# Sequence changes in a minibinder against a Natrinema salaciae protein

The target is the halobacterial output domain-containing protein from Natrinema salaciae.

Target sequence: MGGGSMTDRNSSTAYDLLCDISDRERCDIVDLPPLYRTLDPDALDSLTESDGVRIDFSYLGYDVTVDSDEIRIEPSQPH

Starting binder sequence: PPNNFPLPPPPPPPPPKPGETMYIHLDLKNGKISKRNIENIGKLAEKRRVKLRPSSASPAMRRVVRRIRKAMKKYIPDEEIKILPPQ

Folding the sequences together gives this model.
Amino acid sequence: MGGGSMTDRNSSTAYDLLCDISDRERCDIVDLPPLYRTLDPDALDSLTESDGVRIDFSYLGYDVTVDSDEIRIEPSQPH
Amino acid sequence: PPNNFPLPPPPPPPPPKPGETMYIHLDLKNGKISKRNIENIGKLAEKRRVKLRPSSASPAMRRVVRRIRKAMKKYIPDEEIKILPPQ
Repeated sequence: MGGGSMTDRNSSTAYDLLCDISDRERCDIVDLPPLYRTLDPDALDSLTESDGVRIDFSYLGYDVTVDSDEIRIEPSQPH
Repeated sequence: PPNNFPLPPPPPPPPPKPGETMYIHLDLKNGKISKRNIENIGKLAEKRRVKLRPSSASPAMRRVVRRIRKAMKKYIPDEEIKILPPQ
């Protein structure tokens, strides 16, 4: 059930981010504040296809790090 | 200061939101970045405070940073953009 789930369907960085956060928030993606009001999802997808750029930003109290290889999501409260 | 302002200052920008700061790290091995990527970085800056950290202070990287800053200024005020020293 889980293998190749949301990532395989769209293969977009923005969608993968939304899927992960909706799981953490226990809601559907459509229930999240629109990502495009936080950042342009098409620009995010295009930028992460390039080597040498990494972005860090906050979304819904998470610290999100995105580059061409991965999406990292951590709660903003440090230990 | 002189009293010779030909135009009124632009309206003040909206205050930045604490959760909307974006850090952009540039580690461009050859100091080159496509025009499309520069435009995409500009779009990502919309409604944010941006802190941009290049990996070097080389002339090529400084030119890239300048182009990226110009692209971001289409979407946010210049005072919301901070260029950090390289690490």

All structures and binding effects described here are computed estimates, and none has been tested by experiment.

1. As a result of N40L, predicted affinity increases. Position 40 lies in the binder's first helix, where asparagine rests against A43 of the target. Leucine reaches the target's L47, and binder K43 gains a salt bridge with target D40. A nonpolar side chain probably suits this greasy face of the target's helix better than an amide, which is costly to remove from water. This mutant becomes the reference, the best design so far, on which further replacements are made and against which they are judged.

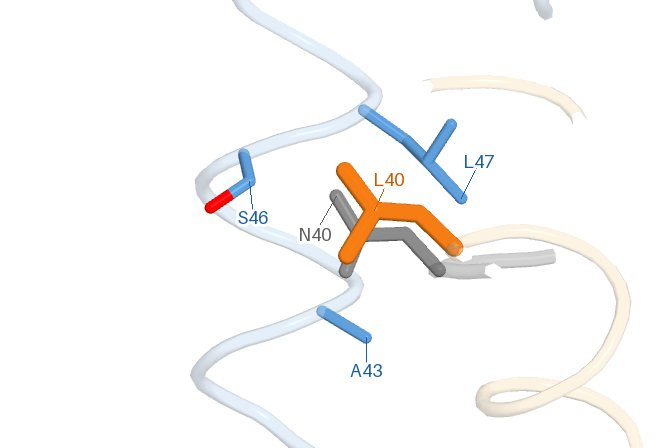
N40L beside target A43, S46 and L47, with the old side chain in gray, the new one in orange and the target's residues in blue. These views use one predicted model apiece and draw its polar contacts as dashes; the text counts only contacts that most of the models share.

2. The binder is altered by H25I/R48L, and its modeled grip on the target is thereby loosened. H25, in the binder's first strand, makes a backbone hydrogen bond with target R54 and also hydrogen-bonds to D56. Isoleucine keeps the backbone pairing but merely leans on D56. Binder R48, in the loop after the first helix, hydrogen-bonds to the backbone of target T38, whereas leucine only grazes that residue. The binder shifts, its K43 salt bridge opens, and its L44 loses touch with target A43 and I55. Both replacements remove polar bonding, so either could be responsible. The reference is unchanged.

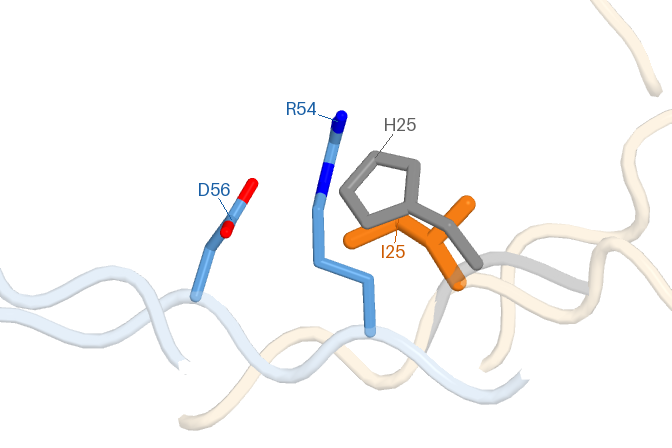
H25I with target R54 and D56.

3. It is through D27N/I41K that the binder is next modified, and its predicted affinity falls sharply. In the reference, the binder's loop residue D27 makes a backbone hydrogen bond with target G52, and I41 in the first helix lies against target L47. The mutant cannot be placed reliably on the target, so its contacts are unknown. Asparagine could in principle keep a backbone bond, which makes a charged lysine beside a hydrophobic patch the likelier culprit, although the two are not separated here. Neither is kept.

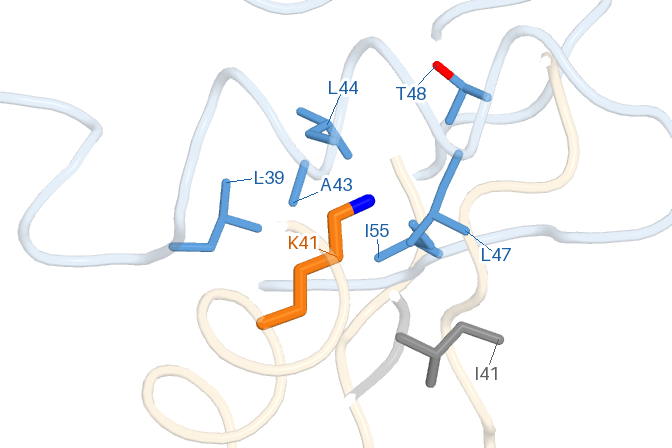
I41K, with the mutant laid onto the earlier design's pose, among target L39, A43, L44, L47, T48 and I55.

4. Introducing Y23L into the binder leaves its computed affinity about the same. Tyrosine and leucine at this position in the first strand both make a backbone hydrogen bond with target D56 and both rest against it. Pairing between strands depends mainly on main-chain atoms, which may explain why the aromatic ring is dispensable. The reference retains Y23.

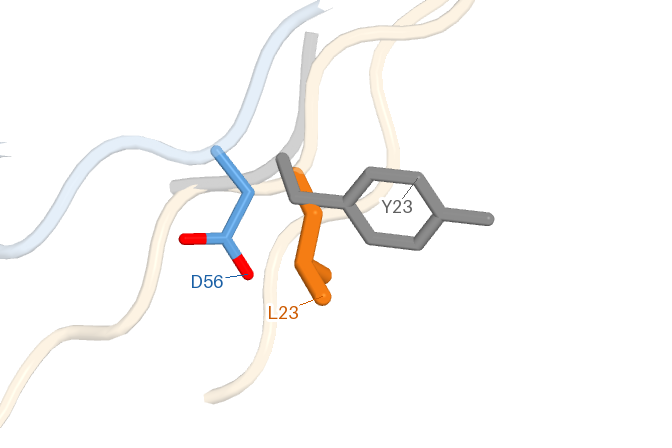
Y23L next to target D56.

5. For K17R, the prediction is no appreciable difference. Neither lysine nor arginine in this binder loop makes lasting contact with the target, and the positive charge is conserved. The salt bridge between binder K43 and target D40 disappears from the model without an evident penalty, a hint that it is not indispensable. The replacement is not adopted.

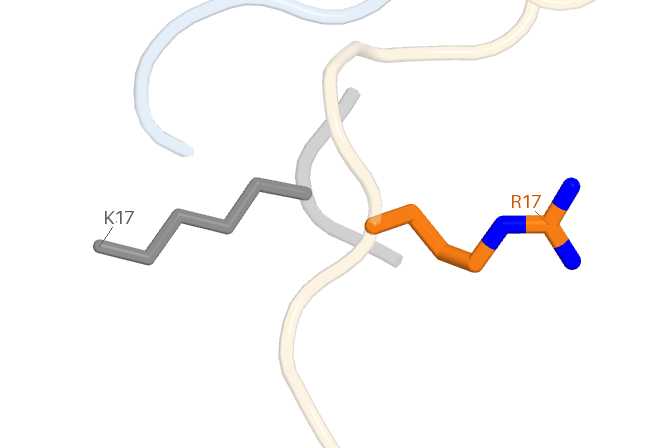
K17R, with the old binder laid onto the new pose and no target residue near enough to draw.

6. Upon L28F/R48M, the complex is expected to form less readily. In the loop after the binder's first strand, L28 touches target G52, and phenylalanine extends that contact to V53. Methionine at 48, however, has no side-chain donor to replace arginine's hydrogen bond to the target's T38 backbone, and it only brushes L39. The binder's K43 salt bridge is also lost, as is the contact of its L44 with target I55. The missing bond to T38, shared with mutant 2, is a plausible cause, but L28F may contribute. The reference stands.

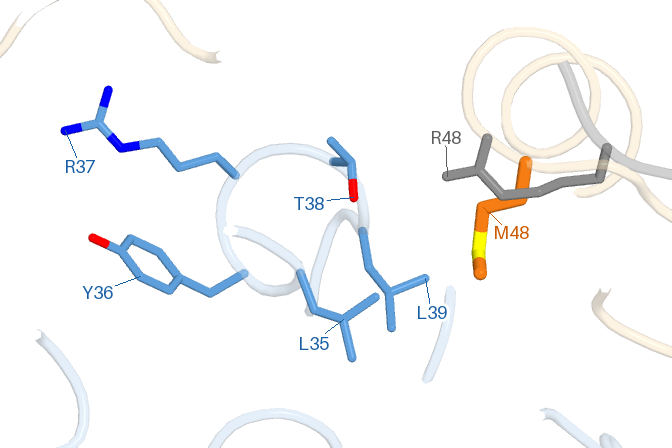
R48M beside target L35, Y36, R37, T38 and L39.

7. As a result of K43E, modeled affinity decreases. Lysine in the binder's first helix forms a salt bridge with target D40, while glutamate finds no lasting partner. Binder L44 again loses target I55. Since mutant 5 loses the same bridge at little cost, the harm probably comes in part from setting one negative charge near another. The reference keeps its lysine.

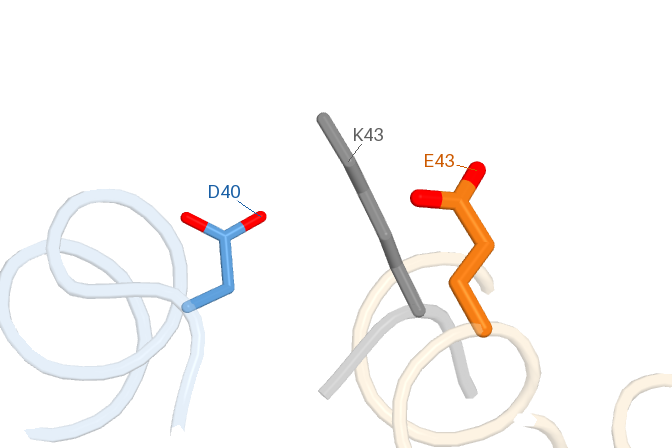
K43E and target D40.

8. The binder is altered by Y23L/K43R, and its predicted grip is thereby tightened. Leucine in the first strand preserves tyrosine's backbone bond and contact with target D56, and arginine in the helix preserves lysine's salt bridge with target D40. Because Y23L alone is neutral on the same reference, the gain most likely comes from K43R or from the combination. The contacts themselves do not account for it, though arginine's broad guanidinium group may engage a carboxylate more securely. Both replacements enter the new reference.

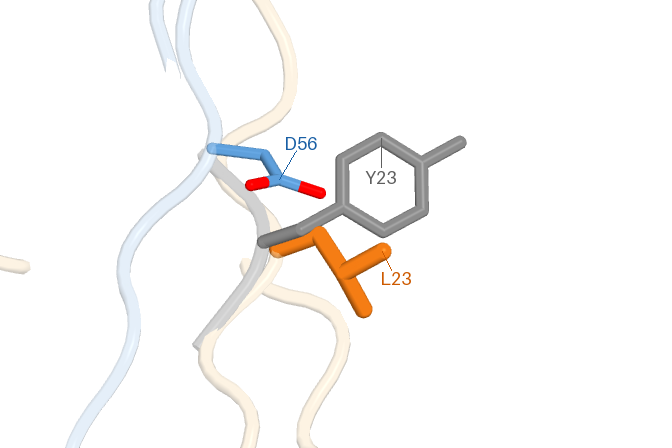
Y23L alongside target D56.

9. With the binder modified through K29P/K51E, its computed affinity holds roughly steady. Position 29 is in a binder loop and position 51 in its second strand, and neither engages the target consistently before or after. Stiffening the backbone and reversing a charge are substantial changes, yet they appear to matter little outside the contact surface. Neither is carried forward.

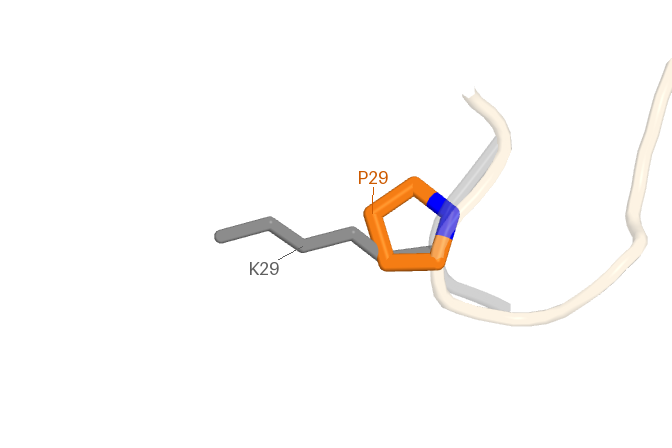
K29P, with no target residue close enough to be shown.

10. Introducing T21S/L40M leaves predicted affinity essentially unchanged. In the binder's first strand, T21 skims target D56 and F57, and serine just as lightly skims F57 and S58. In the helix, L40 now covers target A43 and L47, and methionine covers both while adding S46. Binder N37 gains a hydrogen bond to target S46, but binder L23 no longer rests on D56. Methionine seems a fair substitute for leucine, being similarly nonpolar, and the additional contacts bring no net benefit. The reference stays as it is.

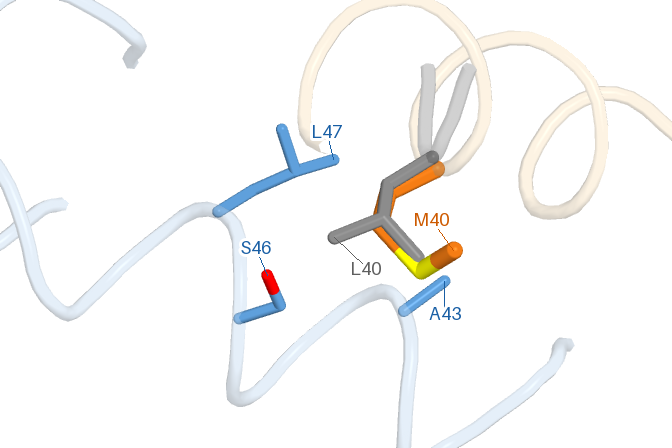
L40M against target A43, S46 and L47.

11. For H25W/R48S, the prediction is much weaker binding. Tryptophan in the binder's strand keeps the backbone pairing and contact with target R54 and a hydrogen bond to D56, but loses histidine's additional hydrogen bond to R54. Serine in the loop still bonds to the target's T38 backbone, without lying against that residue as arginine does. Binder L44 loses target L44 and I55, and binder L23 loses its side contact with D56. A bulky ring or a much shorter donor might seat the binder differently, and the two effects cannot be told apart. A hydrogen bond to T38 evidently does not ensure a favorable prediction. Both are discarded.

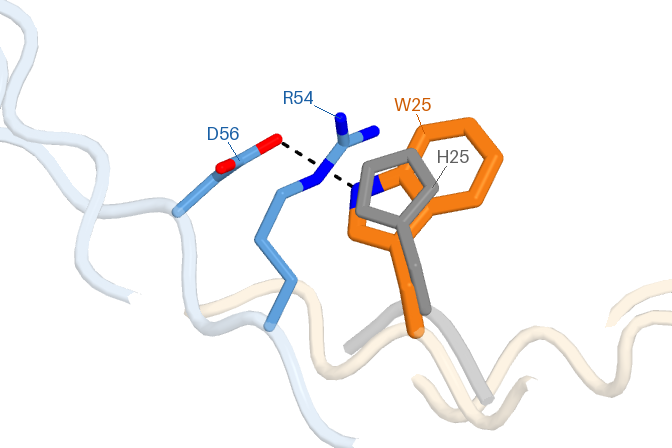
H25W with target R54 and D56.

12. Upon I41Y/R48K, the complex is predicted to form more readily. Tyrosine in the binder's helix takes over isoleucine's contact with target L47. Lysine in the loop keeps the hydrogen bond to the target's T38 backbone, though not arginine's packing against it. Binder I24 gains contact with target I55, while binder L28 leaves target G52 and binder N37 loses a hydrogen bond to target S50. The ring may cover the hydrophobic patch more fully while lysine remains a long, charged donor, but neither can be credited alone. This mutant becomes the reference.

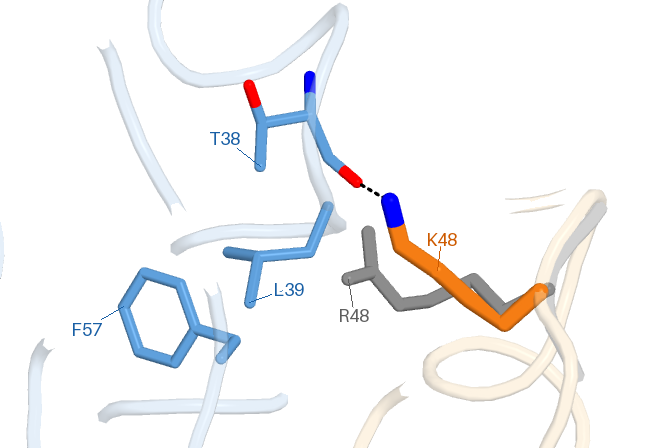
R48K near target T38, L39 and F57.

13. As a result of L40F/L44A, predicted affinity drops steeply. In the reference helix, binder L40 covers target A43 and L47, and binder L44 nestles among target L39, A43, L44, L47 and I55. The model finds no dependable arrangement for the mutant complex. Alanine would probably leave that pocket largely empty, although the larger ring at 40 may share the blame. The reference is retained.

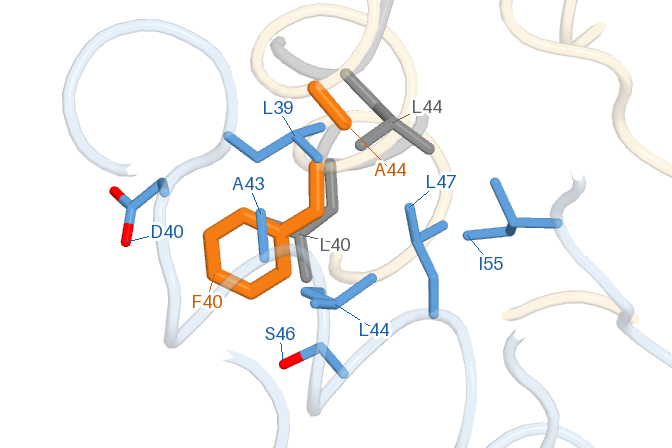
L40F/L44A among target L39, D40, A43, L44, S46, L47 and I55.

14. The binder is altered by L44W, and its modeled grip is thereby greatly loosened. Leucine at this helix position fills the pocket between the target's helix and its strand residue I55, whereas with tryptophan the binding position becomes too uncertain to assign contacts. This single replacement isolates position 44. The indole ring is probably too large for the space, so hydrophobicity without fit seems insufficient. L44 stays.

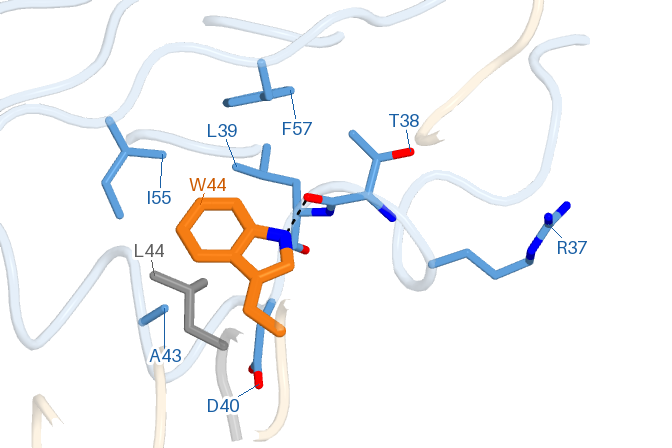
L44W with target R37, T38, L39, D40, A43, I55 and F57.

15. With the binder modified through L40F/L44F, its expected affinity falls far below that of the reference. In the binder's helix, F40 touches target D42, A43 and S46 but gives up leucine's contact with L47. F44 keeps most of leucine's partners but loses target L39, and binder N37 also leaves target L47. New contact between binder M22 and target F57, and a hydrogen bond from binder H25 to target R54, do not compensate. The rigid rings may fit the helix face less closely than leucines do. Both leucines remain in the reference.

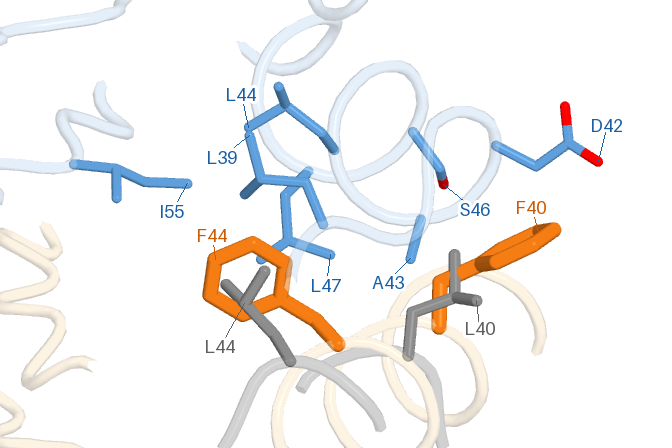
L40F/L44F among target L39, D42, A43, L44, S46, L47 and I55.

16. Introducing T21V/K48L greatly decreases predicted affinity. Valine in the binder's strand, like threonine, makes only glancing contact with target D56 and F57, and also with S58. Leucine in the loop rests against target T38 but cannot supply lysine's hydrogen bond to its backbone. The binder's M22 and H25 make the same gains as in mutant 15, while its L23 loses side contact with target D56. Position 21 is peripheral, so K48L is the likelier cause, in line with mutants 2 and 6, though it is not tested alone. Neither replacement is kept.

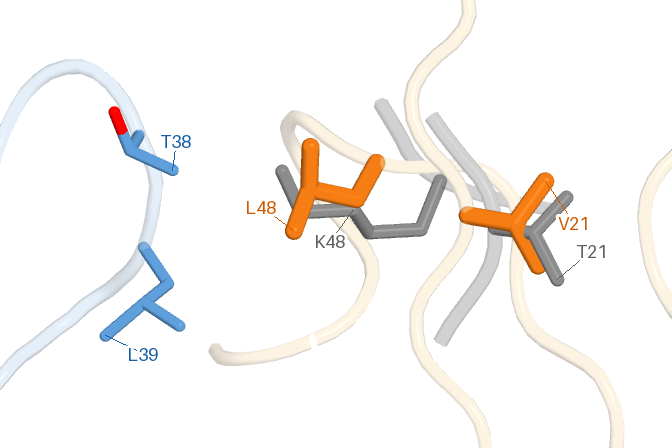
T21V/K48L, with target T38 and L39 drawn.

The best design overall is mutant 12, which carries Y23L/N40L/I41Y/K43R/R48K. It is predicted to bind far better than the starting binder, and its interface is modeled with confidence.

Final binder sequence: PPNNFPLPPPPPPPPPKPGETMLIHLDLKNGKISKRNIELYGRLAEKKRVKLRPSSASPAMRRVVRRIRKAMKKYIPDEEIKILPPQ

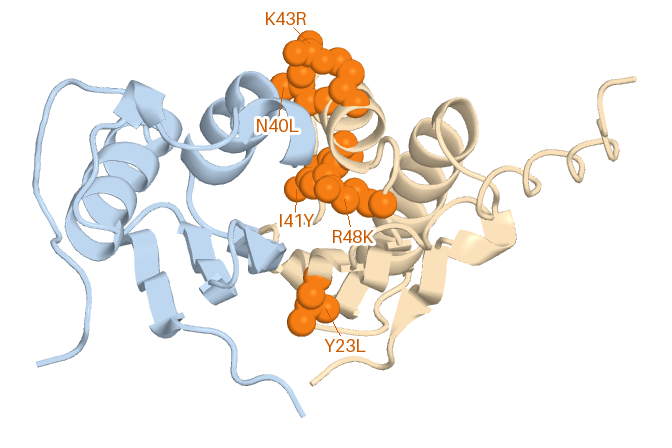
The whole final complex, with the target in pale blue, the binder in pale orange and the side chains that differ from the start as orange spheres.

Against this target, the predictions favor a binder that pairs a strand with the target's strand and lays a helix over the adjoining hydrophobic patch. Binder L23, H25 and D27 make backbone bonds to target D56, R54 and G52, while binder M22 and I24 meet target I55. Position 23 accepts leucine or tyrosine. Histidine is the safest choice at 25, although its alternatives appear only alongside changes at 48.

In the binder's helix, the predictions favor leucine at 44, fitted among target L39, A43, L44, L47 and I55. Leucine or methionine suits position 40, and tyrosine or isoleucine suits 41, all facing target L47. At the edges of this patch they favor a positive residue at 43, preferably arginine, opposite target D40, and lysine or arginine at 48 to bond to the target's T38 backbone.

The clearest things to avoid are tryptophan at 44 and a negative charge at 43. On the evidence of paired replacements, the predictions also disfavor alanine or phenylalanine at 44, phenylalanine at 40, lysine at 41, and nonpolar or short side chains at 48. The changes tried at binder positions 17, 29 and 51, away from the target, offer no predicted gain.